Reshaping a nanobody against a VapC family toxin

The most distinctive residue of this site is the methionine that opens the target chain, offering both a flexible, greasy side chain and an exposed stretch of backbone. The target is a VapC family toxin from a type II toxin-antitoxin system of Gemmatimonadaceae, and the binder is a nanobody of 118 residues. All structures and outcomes here are predictions from a structural model, plausible but untested by experiment.

Target sequence: MPLLIAETTSARMDGYYREDPVVVTWWGTKIECVSALARLERDGDMATDQARLAFKRLDAASATWIEVPAQDDVRDQSIRLLRMHRLRAADATQIGAALVASGFSPRSLTFVTLDVRQGDAAEREGFSLLNNA

Starting nanobody: QVQLQESGGGLVQPGGSLRLSCIASGRTSSTNFMGWFRQVPGKERTFVSGILWDTGVTYYVNSVKGRFTISRDRAKNTVYLQMNSLKPEDTAVYYCAASEPGRPGYYWGQGTQVTVSS

The two are predicted to dock like this:
């Protein structure tokens, strides 16, 4: 089953992968990941050599992702979601991209997030969640 | 349970075309995704292309975009992979795969060999 990864925090991704997972992400997800890593390095929470390794791992992981591009349908859904749910813009955009990726049939995809608020919104939109699994 | 049967593989020259077919039988009503993976000996099986059964939305890895086209015929429970502009690096065993919502893993076909050589 195709998996949508809405957030790439250092969650237990081992339990989310199957033999041959298909990972679909929002186009901006890699930017968000780089932003988080760069902040950790700037703030001293991650040493320079640890950051170098983390960026290398992100590059390797992202090379296999199927990305939903920045297109009008994604923007339109993101705007609707922001008016319907208590979400940050980036979180709404990930759900909007997932709706587009599913062909507006969210039961066809599993949404993966560790953010409870984002997960609740995605579930209300009809996605199945893959939390703590 | 779902059974998958591939066909359409063979030997072709670089730049040539092949069309793979995969017929699903058995309990197919809950299948939400069908697609193609490929495997080169000694390497892991990798995703090639897939299609969401209900909506027809398609996915492709970057290396095949513009050359391969996946499609489905819902009446025949069949998925097709039209492979154009074939390259030697496309040589592999191609496997059809199907999944169901909430069930881990994929159902797999037996595979069909595609060989691209001059």
């Amino acid at each position: 089953m195709p998996l949508l990864i809405a957030e790439t925090t250092s969650a237990r991704m081992d339990g989310y992968y199957r033999e041959d997972p298909v990972v679909v992400t929002w186009w901006g997800t890699k930017i968000e990941c780089v932003s988080a890593l760069a902040r950790l390095e700037r703030d001293g929470d991650m040493a320079t050599d640890q950051a170098r390794l983390a960026f290398k791992r992100l590059d390797a992981a992202s090379a296999t992702w199927i990305e939903v591009p920045a297109q009008d349908d994604v923007r339109d859904q993101s705007i609707r979601l922001l008016r319907m749910h208590r979400l940050r813009a980036a979180d709404a955009t990930q759900i909007g991209a997932a709706l587009v990726a599913s062909g507006f049939s969210p039961r066809s995809l599993t949404f993966v997030t560790l953010d409870v608020r984002q997960g609740d919104a995605a579930e209300r939109e009809g996605f199945s969640l893959l939390n703590n699994a | 349970q779902v059974q998958l049967q591939e066909s359409g593989g063979g030997l072709v020259q670089p730049g040539g075309s092949l069309r793979l077919s995969c017929i699903a039988s058995g309990r197919t009503s809950s299948t939400n995704f069908m697609g193609w993976f490929r495997q080169v000996p000694g390497k892991e099986r990798t995703f090639v292309s897939g299609i969401l059964w209900d909506t027809g939305v398609t996915y492709y890895v970057n290396s095949v975009k513009g050359r391969f086209t996946i499609s489905r015929d819902r009446a025949k429970n069949t998925v097709y992979l039209q492979m154009n502009s074939l390259k030697p690096e496309d040589t592999a065993v191609y496997y059809c795969a199907a999944s169901e919502p909430g069930r881990p893993g994929y159902y797999w076909g037996q595979g069909t060999q595609v060989t691209v050589s001059s």

Residues are numbered sequentially along each chain, without an antibody numbering scheme. Initially, the binder's CDR3 meets the target's M1 through S99 and Y106, the latter also hydrogen bonding to its backbone. In CDR1, F33 rests on the target's P2, and N32 bonds to the backbone of its S108. In CDR2, L52 lies against the target's S102, S108 and L109, T55 touches G103 and bonds to the backbone of S102, and Y59 covers V24 and I66 while bonding to the backbone of A101. From the framework, F37 meets the target's D20, and F47 its V22 and I66.

Replacements are always in the binder. Each mutant is built on and compared with the baseline, the best design so far.

T31I+P104L is predicted to leave binding about the same. Position 31 in CDR1 has no steady target contact with either side chain. In CDR3, L104 reaches the target's Y17, E19 and L130, where proline had no lasting contact. The binder's F37 also picks up the target's V22, and Y106 its P21. Added contact evidently need not bring a gain, and neither replacement is kept.

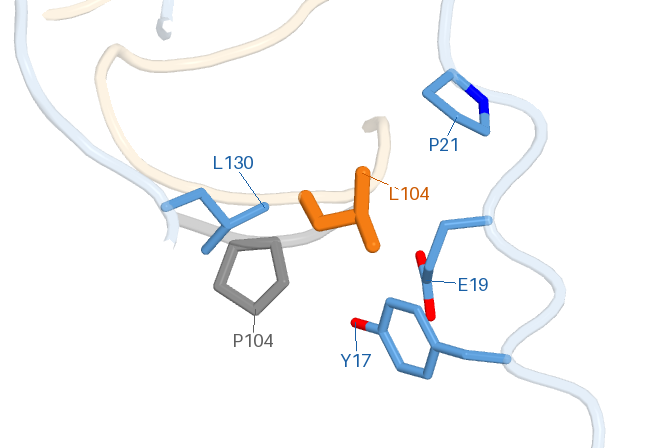
P104L near the target's Y17, E19, P21 and L130, with the old binder laid onto the new pose, the old side chain gray, the new one orange and target residues blue. The close-ups each come from a single predicted structure, whose polar contacts are dashed; a bond that most other predictions lack is treated as absent in the text.

L52R+Y106W is predicted to weaken binding sharply. The model cannot place this mutant reliably, so there are no new contacts to read. Arginine puts a long, charged side chain where leucine fitted against the target's S102, S108 and L109, while tryptophan enlarges the ring beside M1. Either could be responsible, and the baseline stands.

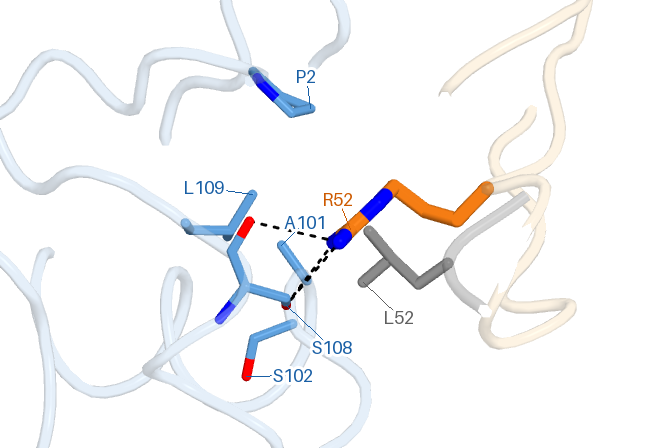
L52R with the target's P2, A101, S102, S108 and L109.

For L52H+T55S, the prediction is much weaker binding, again without a dependable pose. Histidine replaces the CDR2 leucine with a flat, polar ring. Serine keeps a hydroxyl that could bond to the target's S102 backbone, but lacks threonine's methyl group, which may help it sit against G103. Both are discarded.

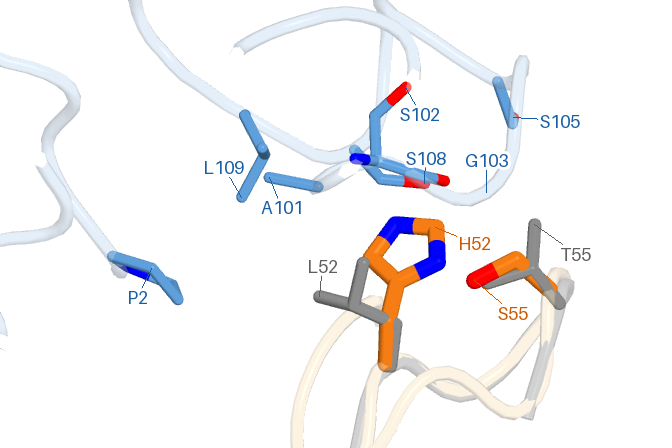
L52H+T55S laid onto the earlier design's pose, with the target's P2, A101, S102, G103, S105, S108 and L109.

G102L+Y106W is predicted to strengthen binding. The binder's G102 only grazed M1, whereas leucine extends to the target's S128 and L130. W106 still touches M1, now also lies against D20 and V22, and hydrogen bonds to the backbone of E19 and D20 in place of M1. A broad indole with a hydrogen bond donor plausibly suits this mix of nonpolar surface and exposed backbone, though the two replacements share the credit. This mutant becomes the baseline, and its tryptophan makes L52R the likelier cause of the earlier loss.

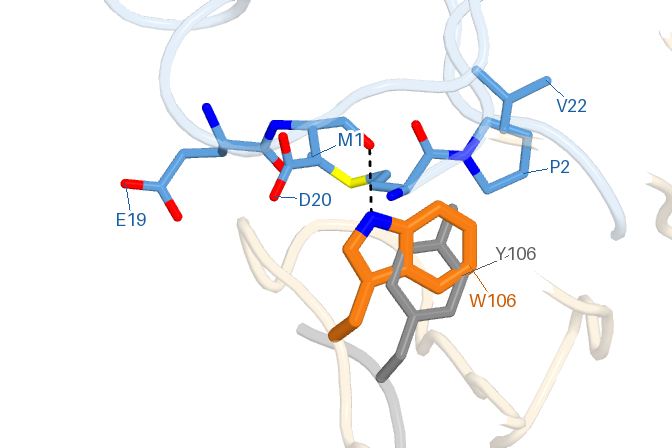
Y106W with the target's M1, P2, E19, D20 and V22.

With F33L+L102W, binding is predicted to weaken. L33 loses the contact that phenylalanine made with the target's P2, and W102 does not hold leucine's place against S128 and L130. The binder's L52 also slips off the target's L109. Aromatic rings stack well on proline, which may explain part of the cost, and extra bulk at 102 buys no steady contact. The baseline is unchanged.

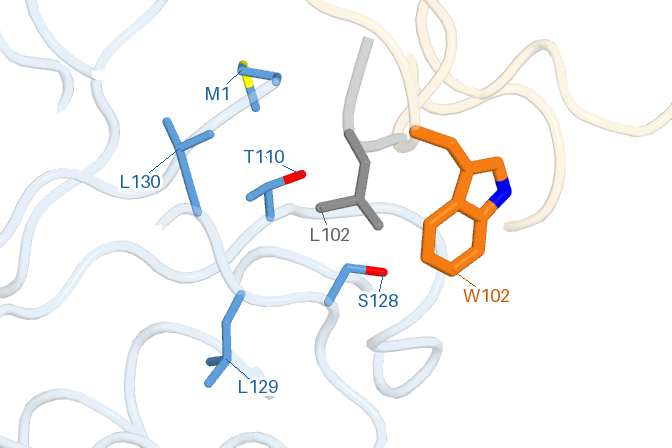
L102W with the target's M1, T110, S128, L129 and L130.

L52A+P101G is predicted to weaken binding greatly, leaving the pose uncertain. Alanine is probably too short to fill leucine's space among the target's S102, S108 and L109. The binder's P101 only brushed the target's R107, but trading proline for glycine could loosen CDR3. Neither is adopted.

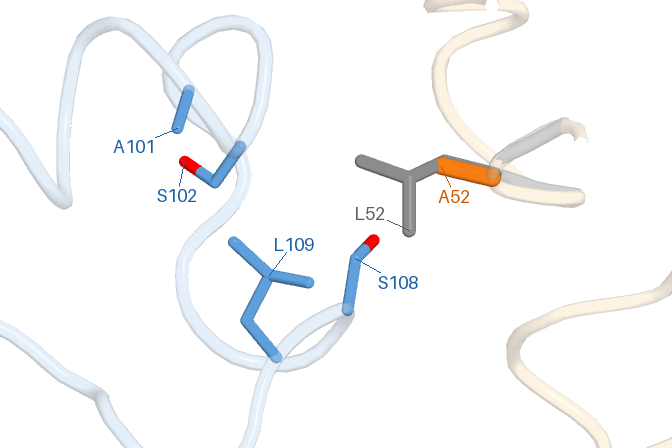
L52A laid onto the earlier design's pose, with the target's A101, S102, S108 and L109.

A steep drop in predicted binding follows F33W+P101A, and no trustworthy complex emerges. Tryptophan keeps an aromatic face for the target's P2 but may be too wide there, while alanine removes proline's restraint on the CDR3 backbone. The pair is dropped.

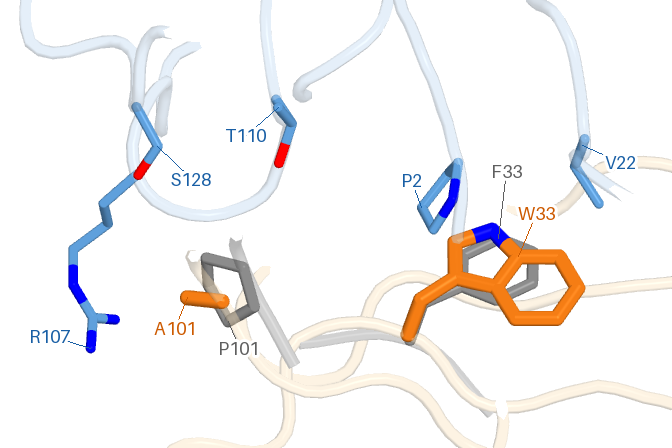
F33W+P101A laid onto the earlier design's pose, with the target's P2, V22, R107, T110 and S128.

L52K+R103M is predicted to weaken binding severely, and the model settles on no clear arrangement. The binder's R103 in CDR3 had only a marginal contact with M1, so suspicion falls more on lysine, which brings a charge into leucine's uncharged niche. The baseline carries on.

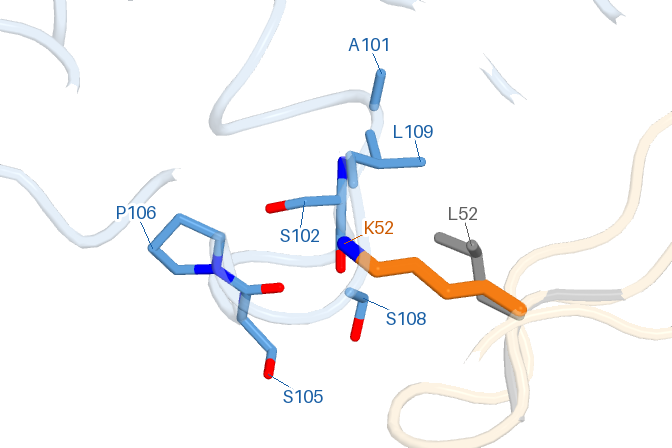
L52K laid onto the earlier design's pose, with the target's A101, S102, S105, P106, S108 and L109.

F33Y+V57Y gives far weaker predicted binding and no reliable pose. The first replacement adds only a hydroxyl to the ring on the target's P2. The second puts a large ring in CDR2, where valine skimmed the target's A101, S102 and G103. Crowding at either spot is possible, and neither tyrosine is retained.

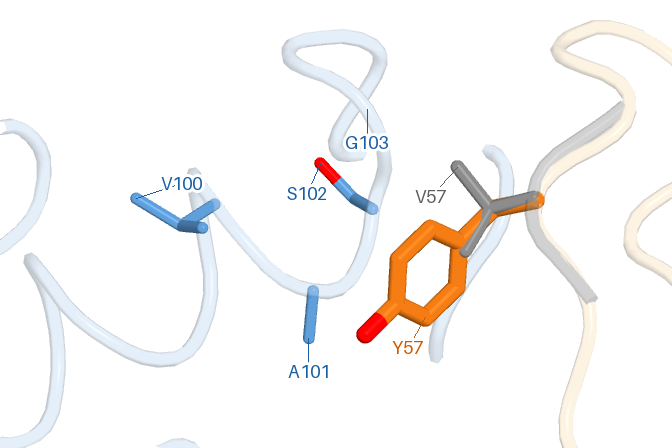
V57Y laid onto the earlier design's pose, with the target's V100, A101, S102 and G103.

D54P+W106Y is predicted to weaken binding heavily, with the placement in doubt. In the baseline, D54 of CDR2 forms a salt bridge with the target's R107, and proline both removes that charge and constrains the loop. Tyrosine gives up the indole that lay along the target's E19, D20 and V22. Since the starting design docked with tyrosine there, D54P is the stronger suspect. Both are set aside.

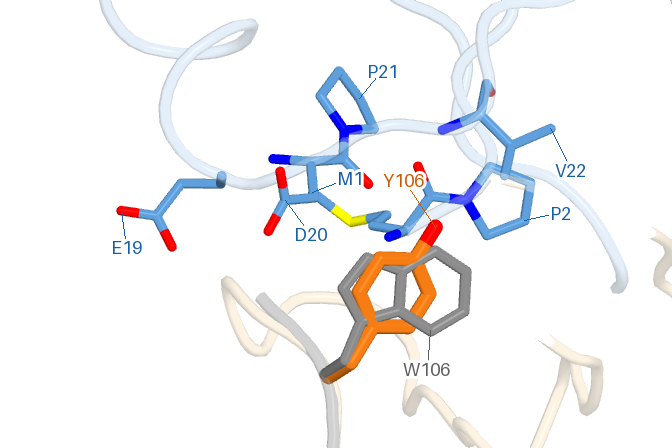
W106Y laid onto the earlier design's pose, with the target's M1, P2, E19, D20, P21 and V22.

For F33I+L52T, predicted binding falls a long way, and the pose is unresolved. Isoleucine removes the ring over the target's P2, and threonine offers a shorter, more polar side chain to S102, S108 and L109. Both branch close to the backbone and may fit poorly. The baseline remains.

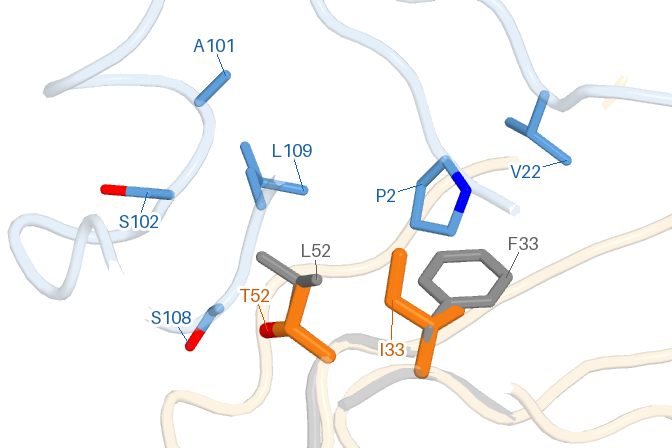
F33I+L52T laid onto the earlier design's pose, with the target's P2, V22, A101, S102, S108 and L109.

T31I+S99D is predicted to strengthen binding greatly. In the baseline, S99 hardly reaches the target's M1 and P2, but D99 hydrogen bonds to the M1 backbone. A carboxylate should suit the positive amino group at the start of a chain. Position 31 still has no steady contact, and T31I appeared earlier in a neutral mutant, so aspartate is the likelier contributor, although it is never tested alone.

The surrounding interface shifts too. The binder's N32 gains a further hydrogen bond to the target's S108, and Y59 spreads onto P2 and V22. Meanwhile, L52 leaves the target's L109, L102 leaves S128, and W106 leaves M1. This mutant becomes the baseline.

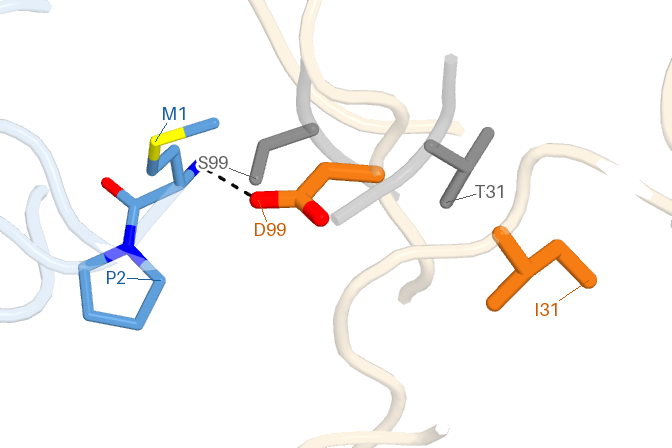
T31I+S99D with the target's M1 and P2.

P101F+W106R is predicted to weaken binding substantially. The binder's P101 now rests on M1, and phenylalanine moves over to the target's R107 instead. R106 keeps the hydrogen bond to the D20 backbone but loses tryptophan's contact with V22, suggesting that the bond alone is not enough. The binder's N32 also loses its hold on the target's S108. Neither replacement goes forward.

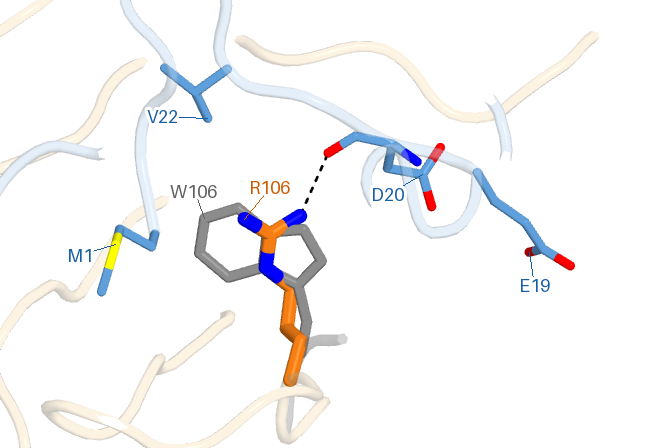
W106R with the target's M1, E19, D20 and V22.

Binding is predicted to weaken drastically with T55E+W106K, which yields no credible pose. Glutamate puts a longer, charged group where threonine sat against the target's G103. Lysine might seem a match for the acidic E19 and D20, but it lacks a ring to cover V22. The baseline holds.

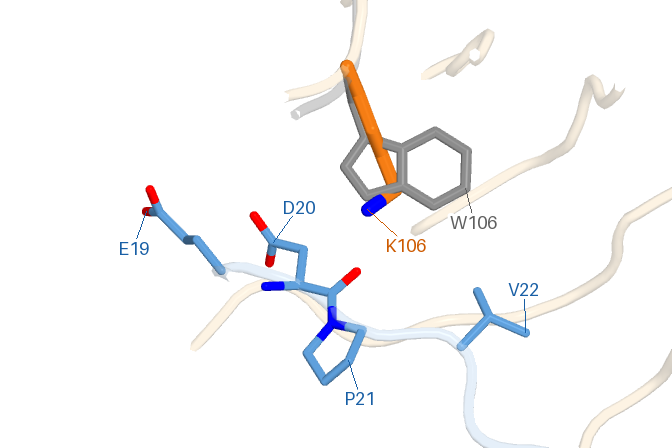
W106K laid onto the earlier design's pose, with the target's E19, D20, P21 and V22.

D54A+D99G is predicted to weaken binding by a wide margin, and the docking becomes uncertain. It removes both the carboxylate paired with the target's R107 and the one bonded to the M1 backbone. Their separate costs are unknown, and neither replacement is kept.

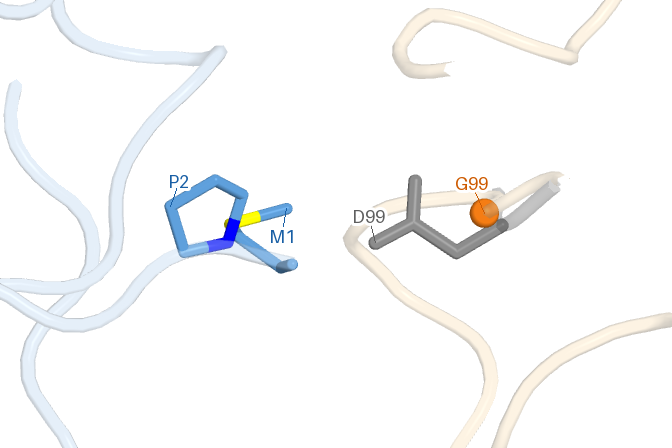
D99G laid onto the earlier design's pose, with the target's M1 and P2.

The best design overall is T31I+S99D+G102L+Y106W, with a confidently modelled interface and far stronger predicted binding than the start. In it, the framework's R45 also forms a salt bridge with the target's D20, and W108 lies against that same residue.

Final nanobody: QVQLQESGGGLVQPGGSLRLSCIASGRTSSINFMGWFRQVPGKERTFVSGILWDTGVTYYVNSVKGRFTISRDRAKNTVYLQMNSLKPEDTAVYYCAADEPLRPGWYWGQGTQVTVSS

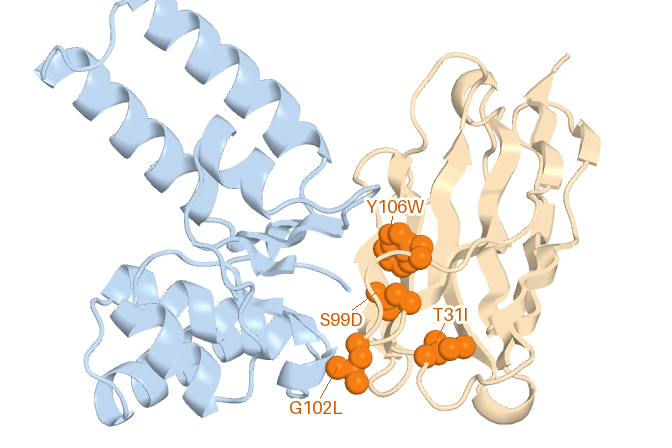
The whole final complex, with the target pale blue, the binder pale orange and side chains that differ from the start as orange spheres.

For this target, the predictions favor a binder with aspartate at 99 facing the M1 backbone, aspartate at 54 opposite R107, and tryptophan at 106 to cover V22 while bonding to the D20 backbone. They favor phenylalanine at 33 on the target's P2, leucine at 52 against S102 and S108, and leucine over tryptophan at 102. The binder's N32 supplies hydrogen bonds to the target's S108, while F47 and Y59 provide aromatic cover for V22 and I66.

The predictions disfavor charged, polar or smaller side chains at binder position 52, even close relatives of phenylalanine at 33, and positive side chains at 106. Mutants that give up T55, P101 or either aspartate also fare poorly. Because every mutant carries a pair of replacements, these preferences are inferences, best supported where different mutants point the same way.